Q: The target is a bacterial transcriptional activator domain-containing protein from Mesorhizobium.

Target sequence: MDLAQRHDGLAGSLRGAESKLDMTKWPAPVVRMLLGDLTPEATLVAADDPDPAKKTGQACEVNFFTAELNRLQKHDDEALRLYRVALRDCPRTFVEYRAAGAALRALGVSP

Starting binder: DEFIEDVLRKLEEPLTQDGNSLMIATRQMDKESFRKLVRAIVELAKEVSSDDSEAFSSDDDSGNSFLLKVGKNYSIFARLTDDNEAVLIVIKFN

Predicted starting complex, target first:
Amino acid sequence: MDLAQRHDGLAGSLRGAESKLDMTKWPAPVVRMLLGDLTPEATLVAADDPDPAKKTGQACEVNFFTAELNRLQKHDDEALRLYRVALRDCPRTFVEYRAAGAALRALGVSP
Amino acid sequence: DEFIEDVLRKLEEPLTQDGNSLMIATRQMDKESFRKLVRAIVELAKEVSSDDSEAFSSDDDSGNSFLLKVGKNYSIFARLTDDNEAVLIVIKFN
């Protein structure tokens, strides 16, 4: 089992999990971003896809998980902004769309 | 299954303790095993969570992704890729 844990900004055994993902396939760039090995900007570039539907979904995932990362880092203003970007741009069928709404409610704000 | 029980054991502390945490686990598994893993995680989360828990189904009709919101402070995401790689992401805030 490949397990990685990050607590308060530390990336414990993350290299084992990262090295076993196929980096040519989604969602490996998002996992790398969460582990601190890819910037959110580079991850959004990696979300590009010749299929517009895939690009939209991948960008949705990047925006949502970047919001989660900012919230983990106590950057709540940026997290709120990014959750709202996810609500704007995610397909409504995506779990990330519903999760962004739930996150805003948990932080005491409305979309 | 021994893998599922190992995952549940490692999840219990982050879900019950204070502080921010991020846990990521990956493993090759077929869809049936993935669904068993998801069910086991949902049951653990219900044992340690508030009444606000919700499980979300996938953004496709195959059930390859799910989200469980556990109270105000937890999120558990699971995804099975087309190459049968399960990716589990657990995020806890506080």

A: All structures and outcomes here are computed predictions of the interface, untested by experiment.

Q: The first candidate puts threonine in place of the binder's Ser58, which grazes target Thr93 and Val95, and glutamine in place of Phe93, which rests against target Glu68, Arg71 and Leu72. What happens?

A: It underperforms the start badly in silico and is dropped. No reliable pose emerges. Losing the aromatic packing may be responsible, but the substitutions cannot be separated.

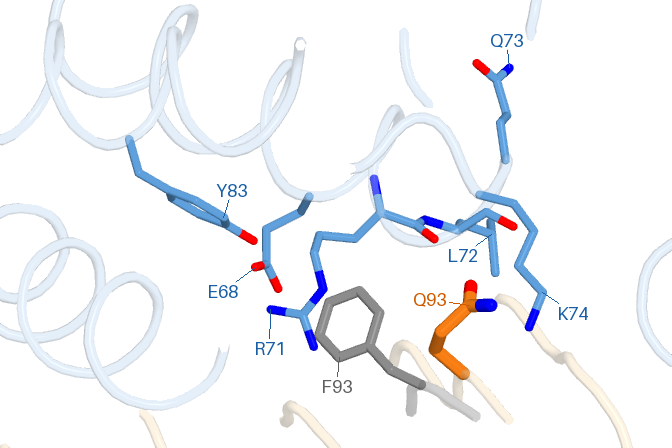
Glutamine (orange) in place of binder Phe93 (gray), with target residues including Glu68, Arg71 and Leu72 in blue. Dashes in these pictures mark polar contacts in a single prediction; only those that persist from model to model count as bonds in the text.

Q: What about glycine in place of Ala25 and alanine in place of Val87? The former residue brushes target Asp2 and Leu3, the latter Leu21, Pro27 and Val31.

A: The pair is predicted to be very harmful, again leaving no dependable pose. Trimming side chains in two strands may destabilize the binder's sheet.

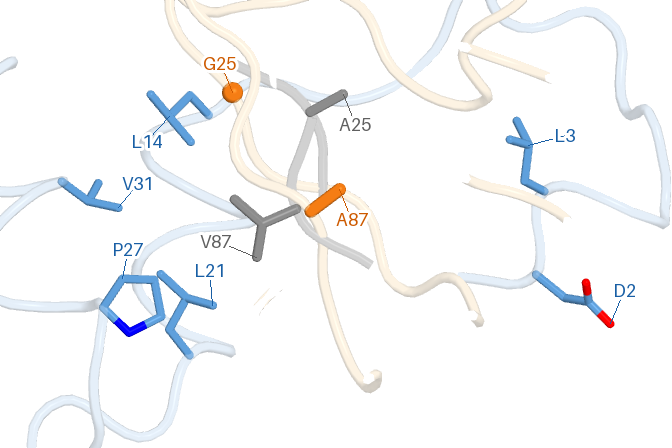
Glycine in place of Ala25 and alanine in place of Val87, near target Leu3, Leu21, Pro27 and Val31.

Q: And glutamine in place of Glu85, a strand residue lying against target Leu21?

A: This is predicted to boost binding and becomes the best design so far. Glutamine keeps the Leu21 contact. Elsewhere, binder Asn73 gains a hydrogen bond to target Arg71, while binder Asp83 loses its salt bridge to target Lys25. A neutral amide may sit more comfortably than a charge beside leucine.

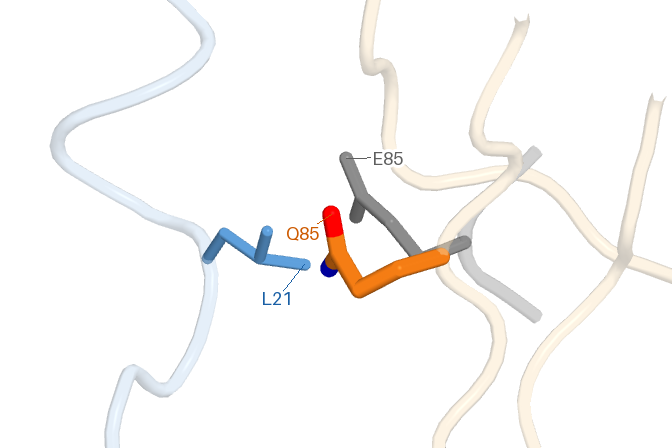
Glutamine in place of Glu85, beside target Leu21.

Q: With Gln85 carried forward, how does isoleucine fare in place of Leu67, a strand residue touching target Val95 and Ala99?

A: It underperforms in silico. Isoleucine additionally reaches target Phe64 and Glu96, but binder Ile24 loses target Leu34 and binder Phe77 loses Ala99. Branching nearer the backbone may fit this site less well.

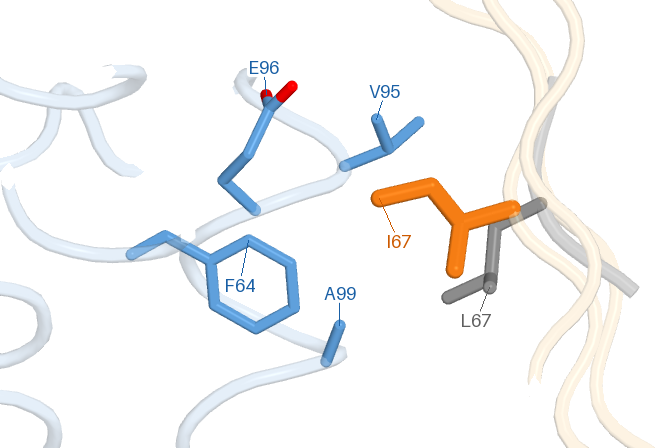
Isoleucine in place of Leu67, among target Phe64, Val95, Glu96 and Ala99.

Q: Next is isoleucine in place of Leu22, which contacts target Leu34, with leucine in place of Phe93, which covers target Glu68, Arg71 and Leu72.

A: Together they are predicted to diminish binding. Ile22 adds contacts with target Arg6 and Leu72, including a backbone hydrogen bond to Arg6, but Leu93 misses Glu68 and binder Ile91 loses target Phe65. The lost packing may outweigh the gains.

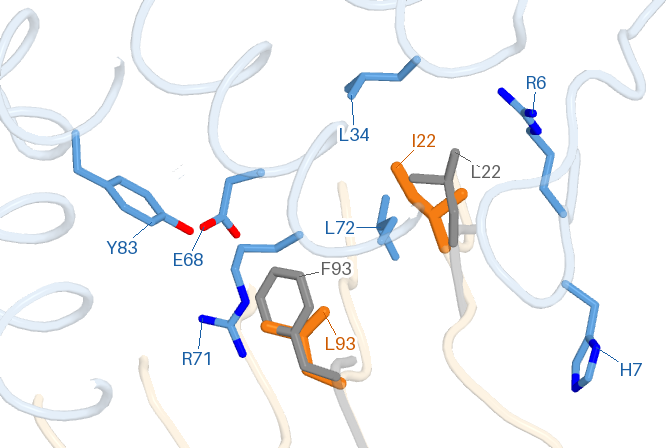
Isoleucine in place of Leu22 and leucine in place of Phe93, with target Arg6, Leu34, Glu68, Arg71 and Leu72.

Q: What of glutamate in place of Gln17, a loop residue without a lasting target contact?

A: It is predicted to be harmful. Glutamate finds no partner either, and binder Asn73 loses its bond to target Arg71. The local contacts offer no explanation.

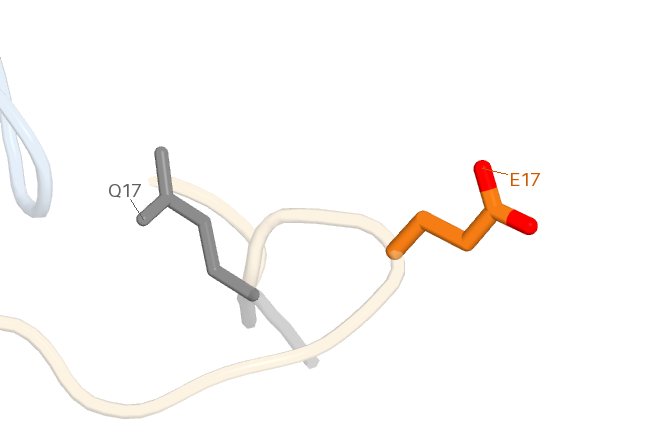
Glutamate in place of Gln17, with the old binder overlaid on the new pose and no target residue nearby.

Q: Suppose serine goes in place of Arg79, which forms a salt bridge with target Glu61, and tyrosine in place of Asp83, near the similarly charged target Asp22?

A: That candidate underperforms in silico. The tyrosine leans on target Lys25 and hydrogen-bonds to the Trp26 backbone, but serine makes no stable contact. Losing the salt bridge probably costs more than tyrosine returns.

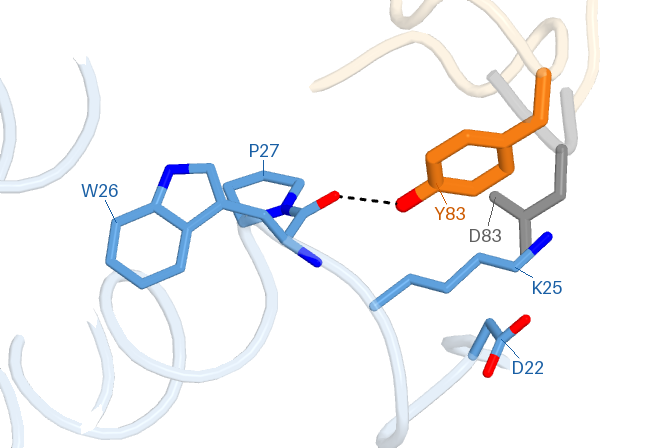
Tyrosine in place of Asp83, near target Asp22, Lys25, Trp26 and Pro27.

Q: How about leucine in place of Phe56, which lies against target Arg98, and aspartate in place of Asn73, the partner of target Arg71?

A: Predicted binding diminishes. Leu56 touches Arg98 and Ala99, but Asp73 makes no lasting contact, and binder Phe77 leaves target Phe64 and Ala99. Those losses may explain it, though either substitution could be responsible.

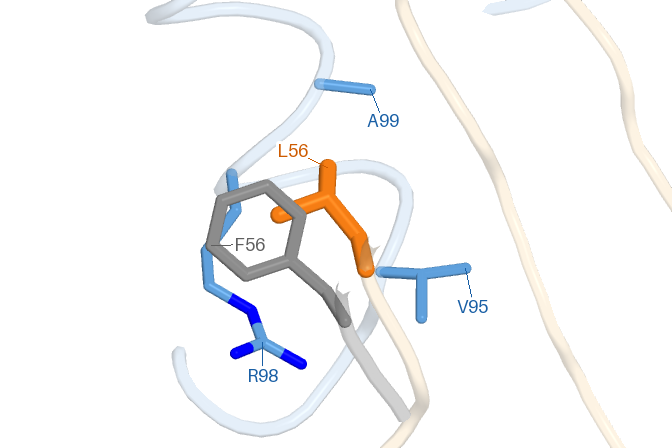
Leucine in place of Phe56, near target Val95, Arg98 and Ala99.

Q: And isoleucine in place of Leu67, on target Val95 and Ala99, now with alanine in place of Lys72, which skims target Arg71 and Ala106?

A: The combination is predicted to be harmful. Ile67 keeps both contacts and Ala72 settles against Ala106, so the contacts leave the decline unexplained.

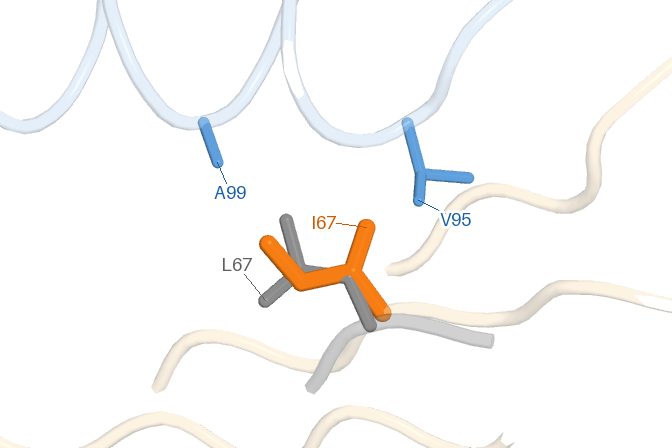
Isoleucine in place of Leu67, beside target Val95 and Ala99.

Q: What about tryptophan in place of Asp60 and methionine in place of Lys92? The originals only graze target Thr93 and Leu72, respectively.

A: They are predicted to diminish binding sharply. Trp60 meets target Phe94, and Met92 meets Phe65, Glu68 and Leu72, but the binder shifts, its Ile24 losing target Val31 and its Phe77 losing Phe64. The added hydrophobic groups may pull it into a poorer fit.

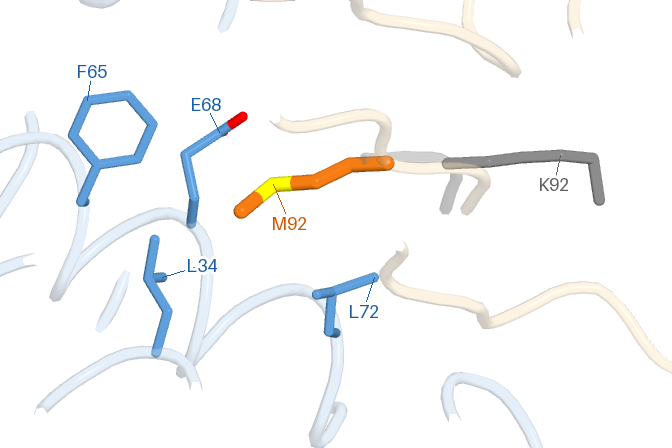
Methionine in place of Lys92, with target Leu34, Phe65, Glu68 and Leu72.

Q: And proline in place of Ser21, in light contact with target Arg6, His7 and Leu72?

A: It underperforms in silico. Proline presses against His7, but despite some gains elsewhere, binder Asn20 loses its hydrogen bond to the Leu72 backbone. Proline may distort this strand.

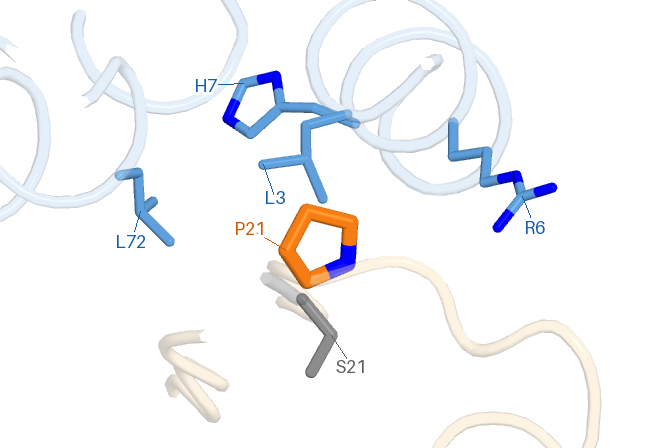
Proline in place of Ser21, near target Leu3, Arg6, His7 and Leu72.

Q: What follows from proline in place of Leu67, against target Val95 and Ala99, plus glutamine in place of Lys72, just reaching target Arg71 and Ala106?

A: This is predicted to be harmful. Neither new residue holds a target contact. Lost leucine packing and a proline within a strand are plausible causes.

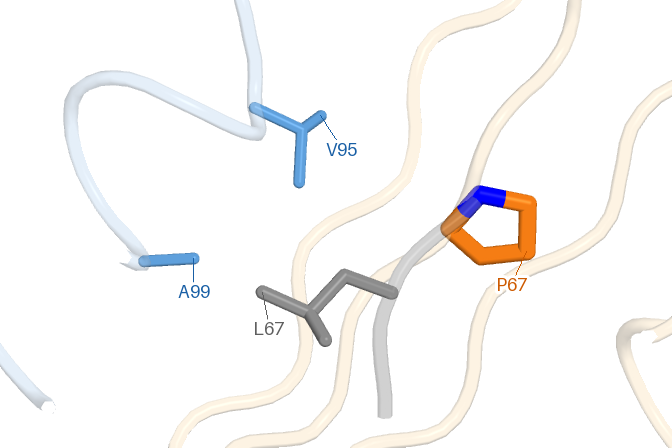
Proline in place of Leu67, with target Val95 and Ala99.

Q: Consider methionine in place of both Pro14, which brushes target His7, and Phe93, seated on target Glu68, Arg71 and Leu72.

A: The pair underperforms in silico. Met14 has no regular partner, while Met93 retains the ring's neighbors. A flat, rigid ring may suit that surface better, though no candidate changes Phe93 alone.

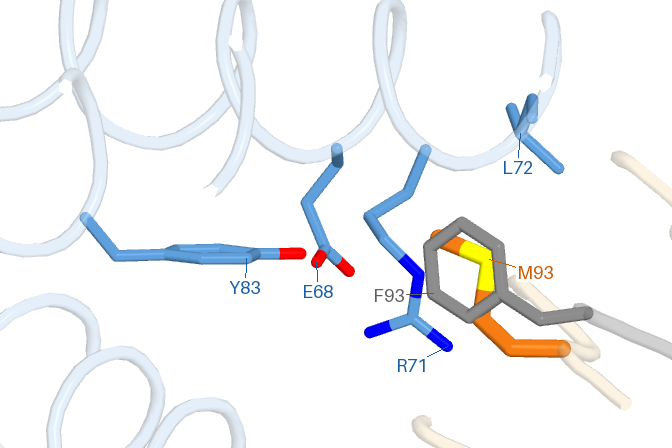
Methionine in place of Phe93, near target Glu68, Arg71 and Leu72.

Q: How does proline do in place of Ser58, which now hydrogen-bonds to the backbone of target Thr93?

A: It is predicted to diminish binding. Proline loses touch with the target, and its inability to donate a hydrogen bond is a likely reason.

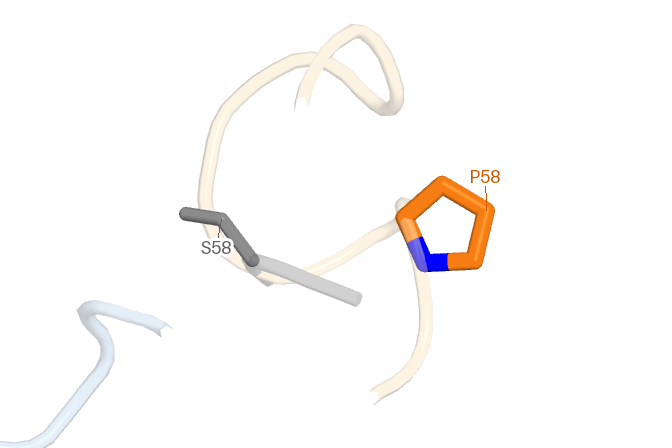
Proline in place of Ser58, with the old binder overlaid on the new pose and no target residue nearby.

Q: What about valine in place of Ser21, skimming target Arg6, His7 and Leu72, with lysine in place of Ser65, skimming target Val95?

A: This outperforms the best design so far in silico, and both substitutions are kept. Val21 rests on His7, and Lys65 forms salt bridges with target Glu61 and Glu96. Valine suits strands and lysine complements the acidic patch, so either or both may help. Binder Asn73 loses its bond to target Arg71, suggesting that bond is dispensable.

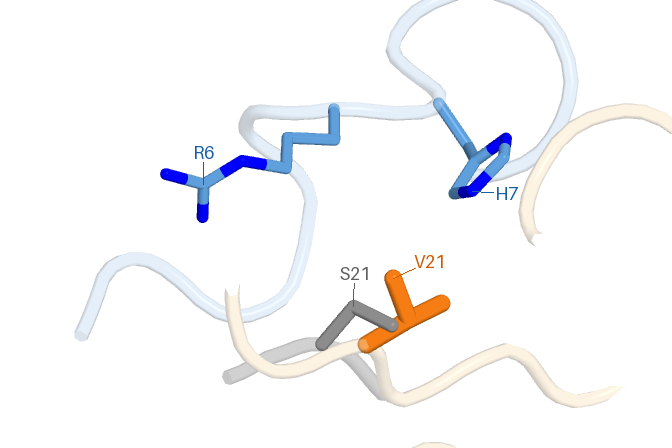
Valine in place of Ser21, beside target Arg6 and His7.

Q: On that background, what does isoleucine do in place of Leu67, which now touches only target Val95?

A: It is predicted to be very harmful. Isoleucine adds target Ala99, while binder Leu22 loses target Leu72. Shape may again matter, but the contacts hardly explain so large a drop.

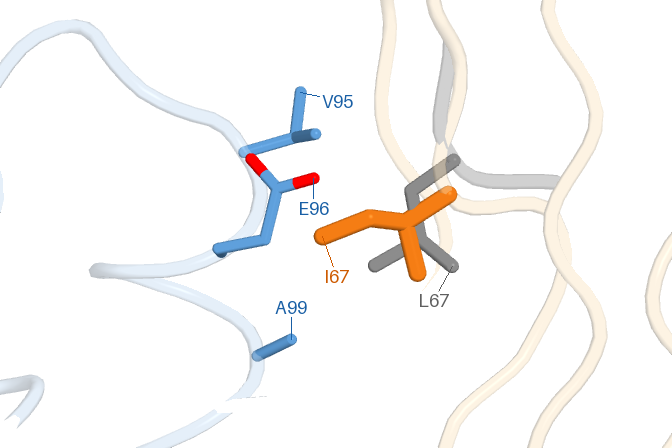
Isoleucine in place of Leu67, near target Val95, Glu96 and Ala99.

Q: And asparagine in place of Asp59, a loop residue grazing target Thr93?

A: It is predicted to be harmless but brings no clear gain and is not kept. Asparagine makes no lasting contact, suggesting a peripheral position.

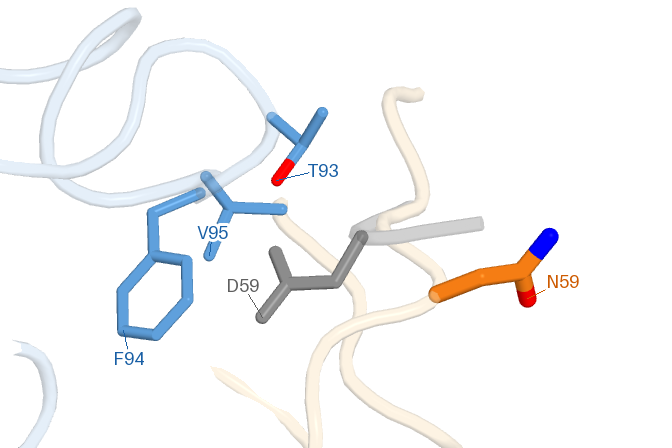
Asparagine in place of Asp59, near target Thr93, Phe94 and Val95.

Q: Which design comes out best overall?

A: The one carrying Val21, Lys65 and Gln85. It far outperforms the start in silico, with a confidently predicted interface.

Its sequence: DEFIEDVLRKLEEPLTQDGNVLMIATRQMDKESFRKLVRAIVELAKEVSSDDSEAFSSDDDSGNKFLLKVGKNYSIFARLTDDNQAVLIVIKFN

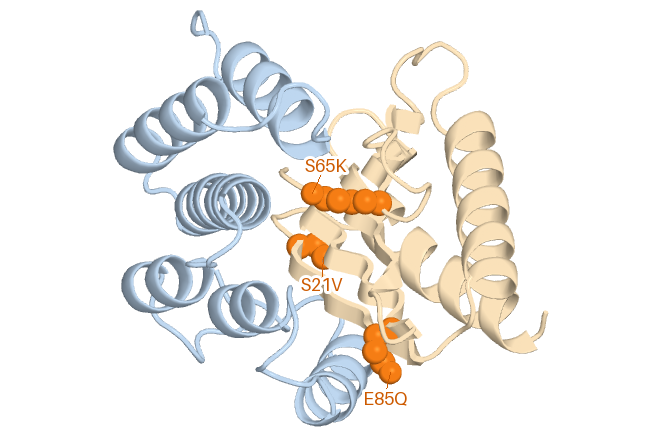
The final complex, with the target pale blue, the binder pale orange and the substituted side chains as orange spheres.

Q: What does this target want from a binder?

A: The predictions favor a hydrophobic sheet laid against the target's helices. Binder Leu22, Ile24, Ile89 and Ile91 supply aliphatic packing across target Val31, Leu34, Leu35, Phe65 and Leu72. Aromatic rings also feature: binder Phe77 on target Phe64, Phe65 and Ala99, and binder Phe93 on target Glu68, Arg71 and Leu72.

Around that core, they favor positive charge at binder positions 65 and 79 facing the target's Glu61 and Glu96 patch, neutral Gln85, and possibly Val21 against target His7. Position 67 does best as leucine on target Val95. They disfavor isoleucine there and proline in the strands. With less certainty, because these changes come in pairs, they also disfavor replacing Phe93 or Arg79, trimming strand side chains, and adding hydrophobic bulk that shifts the pose.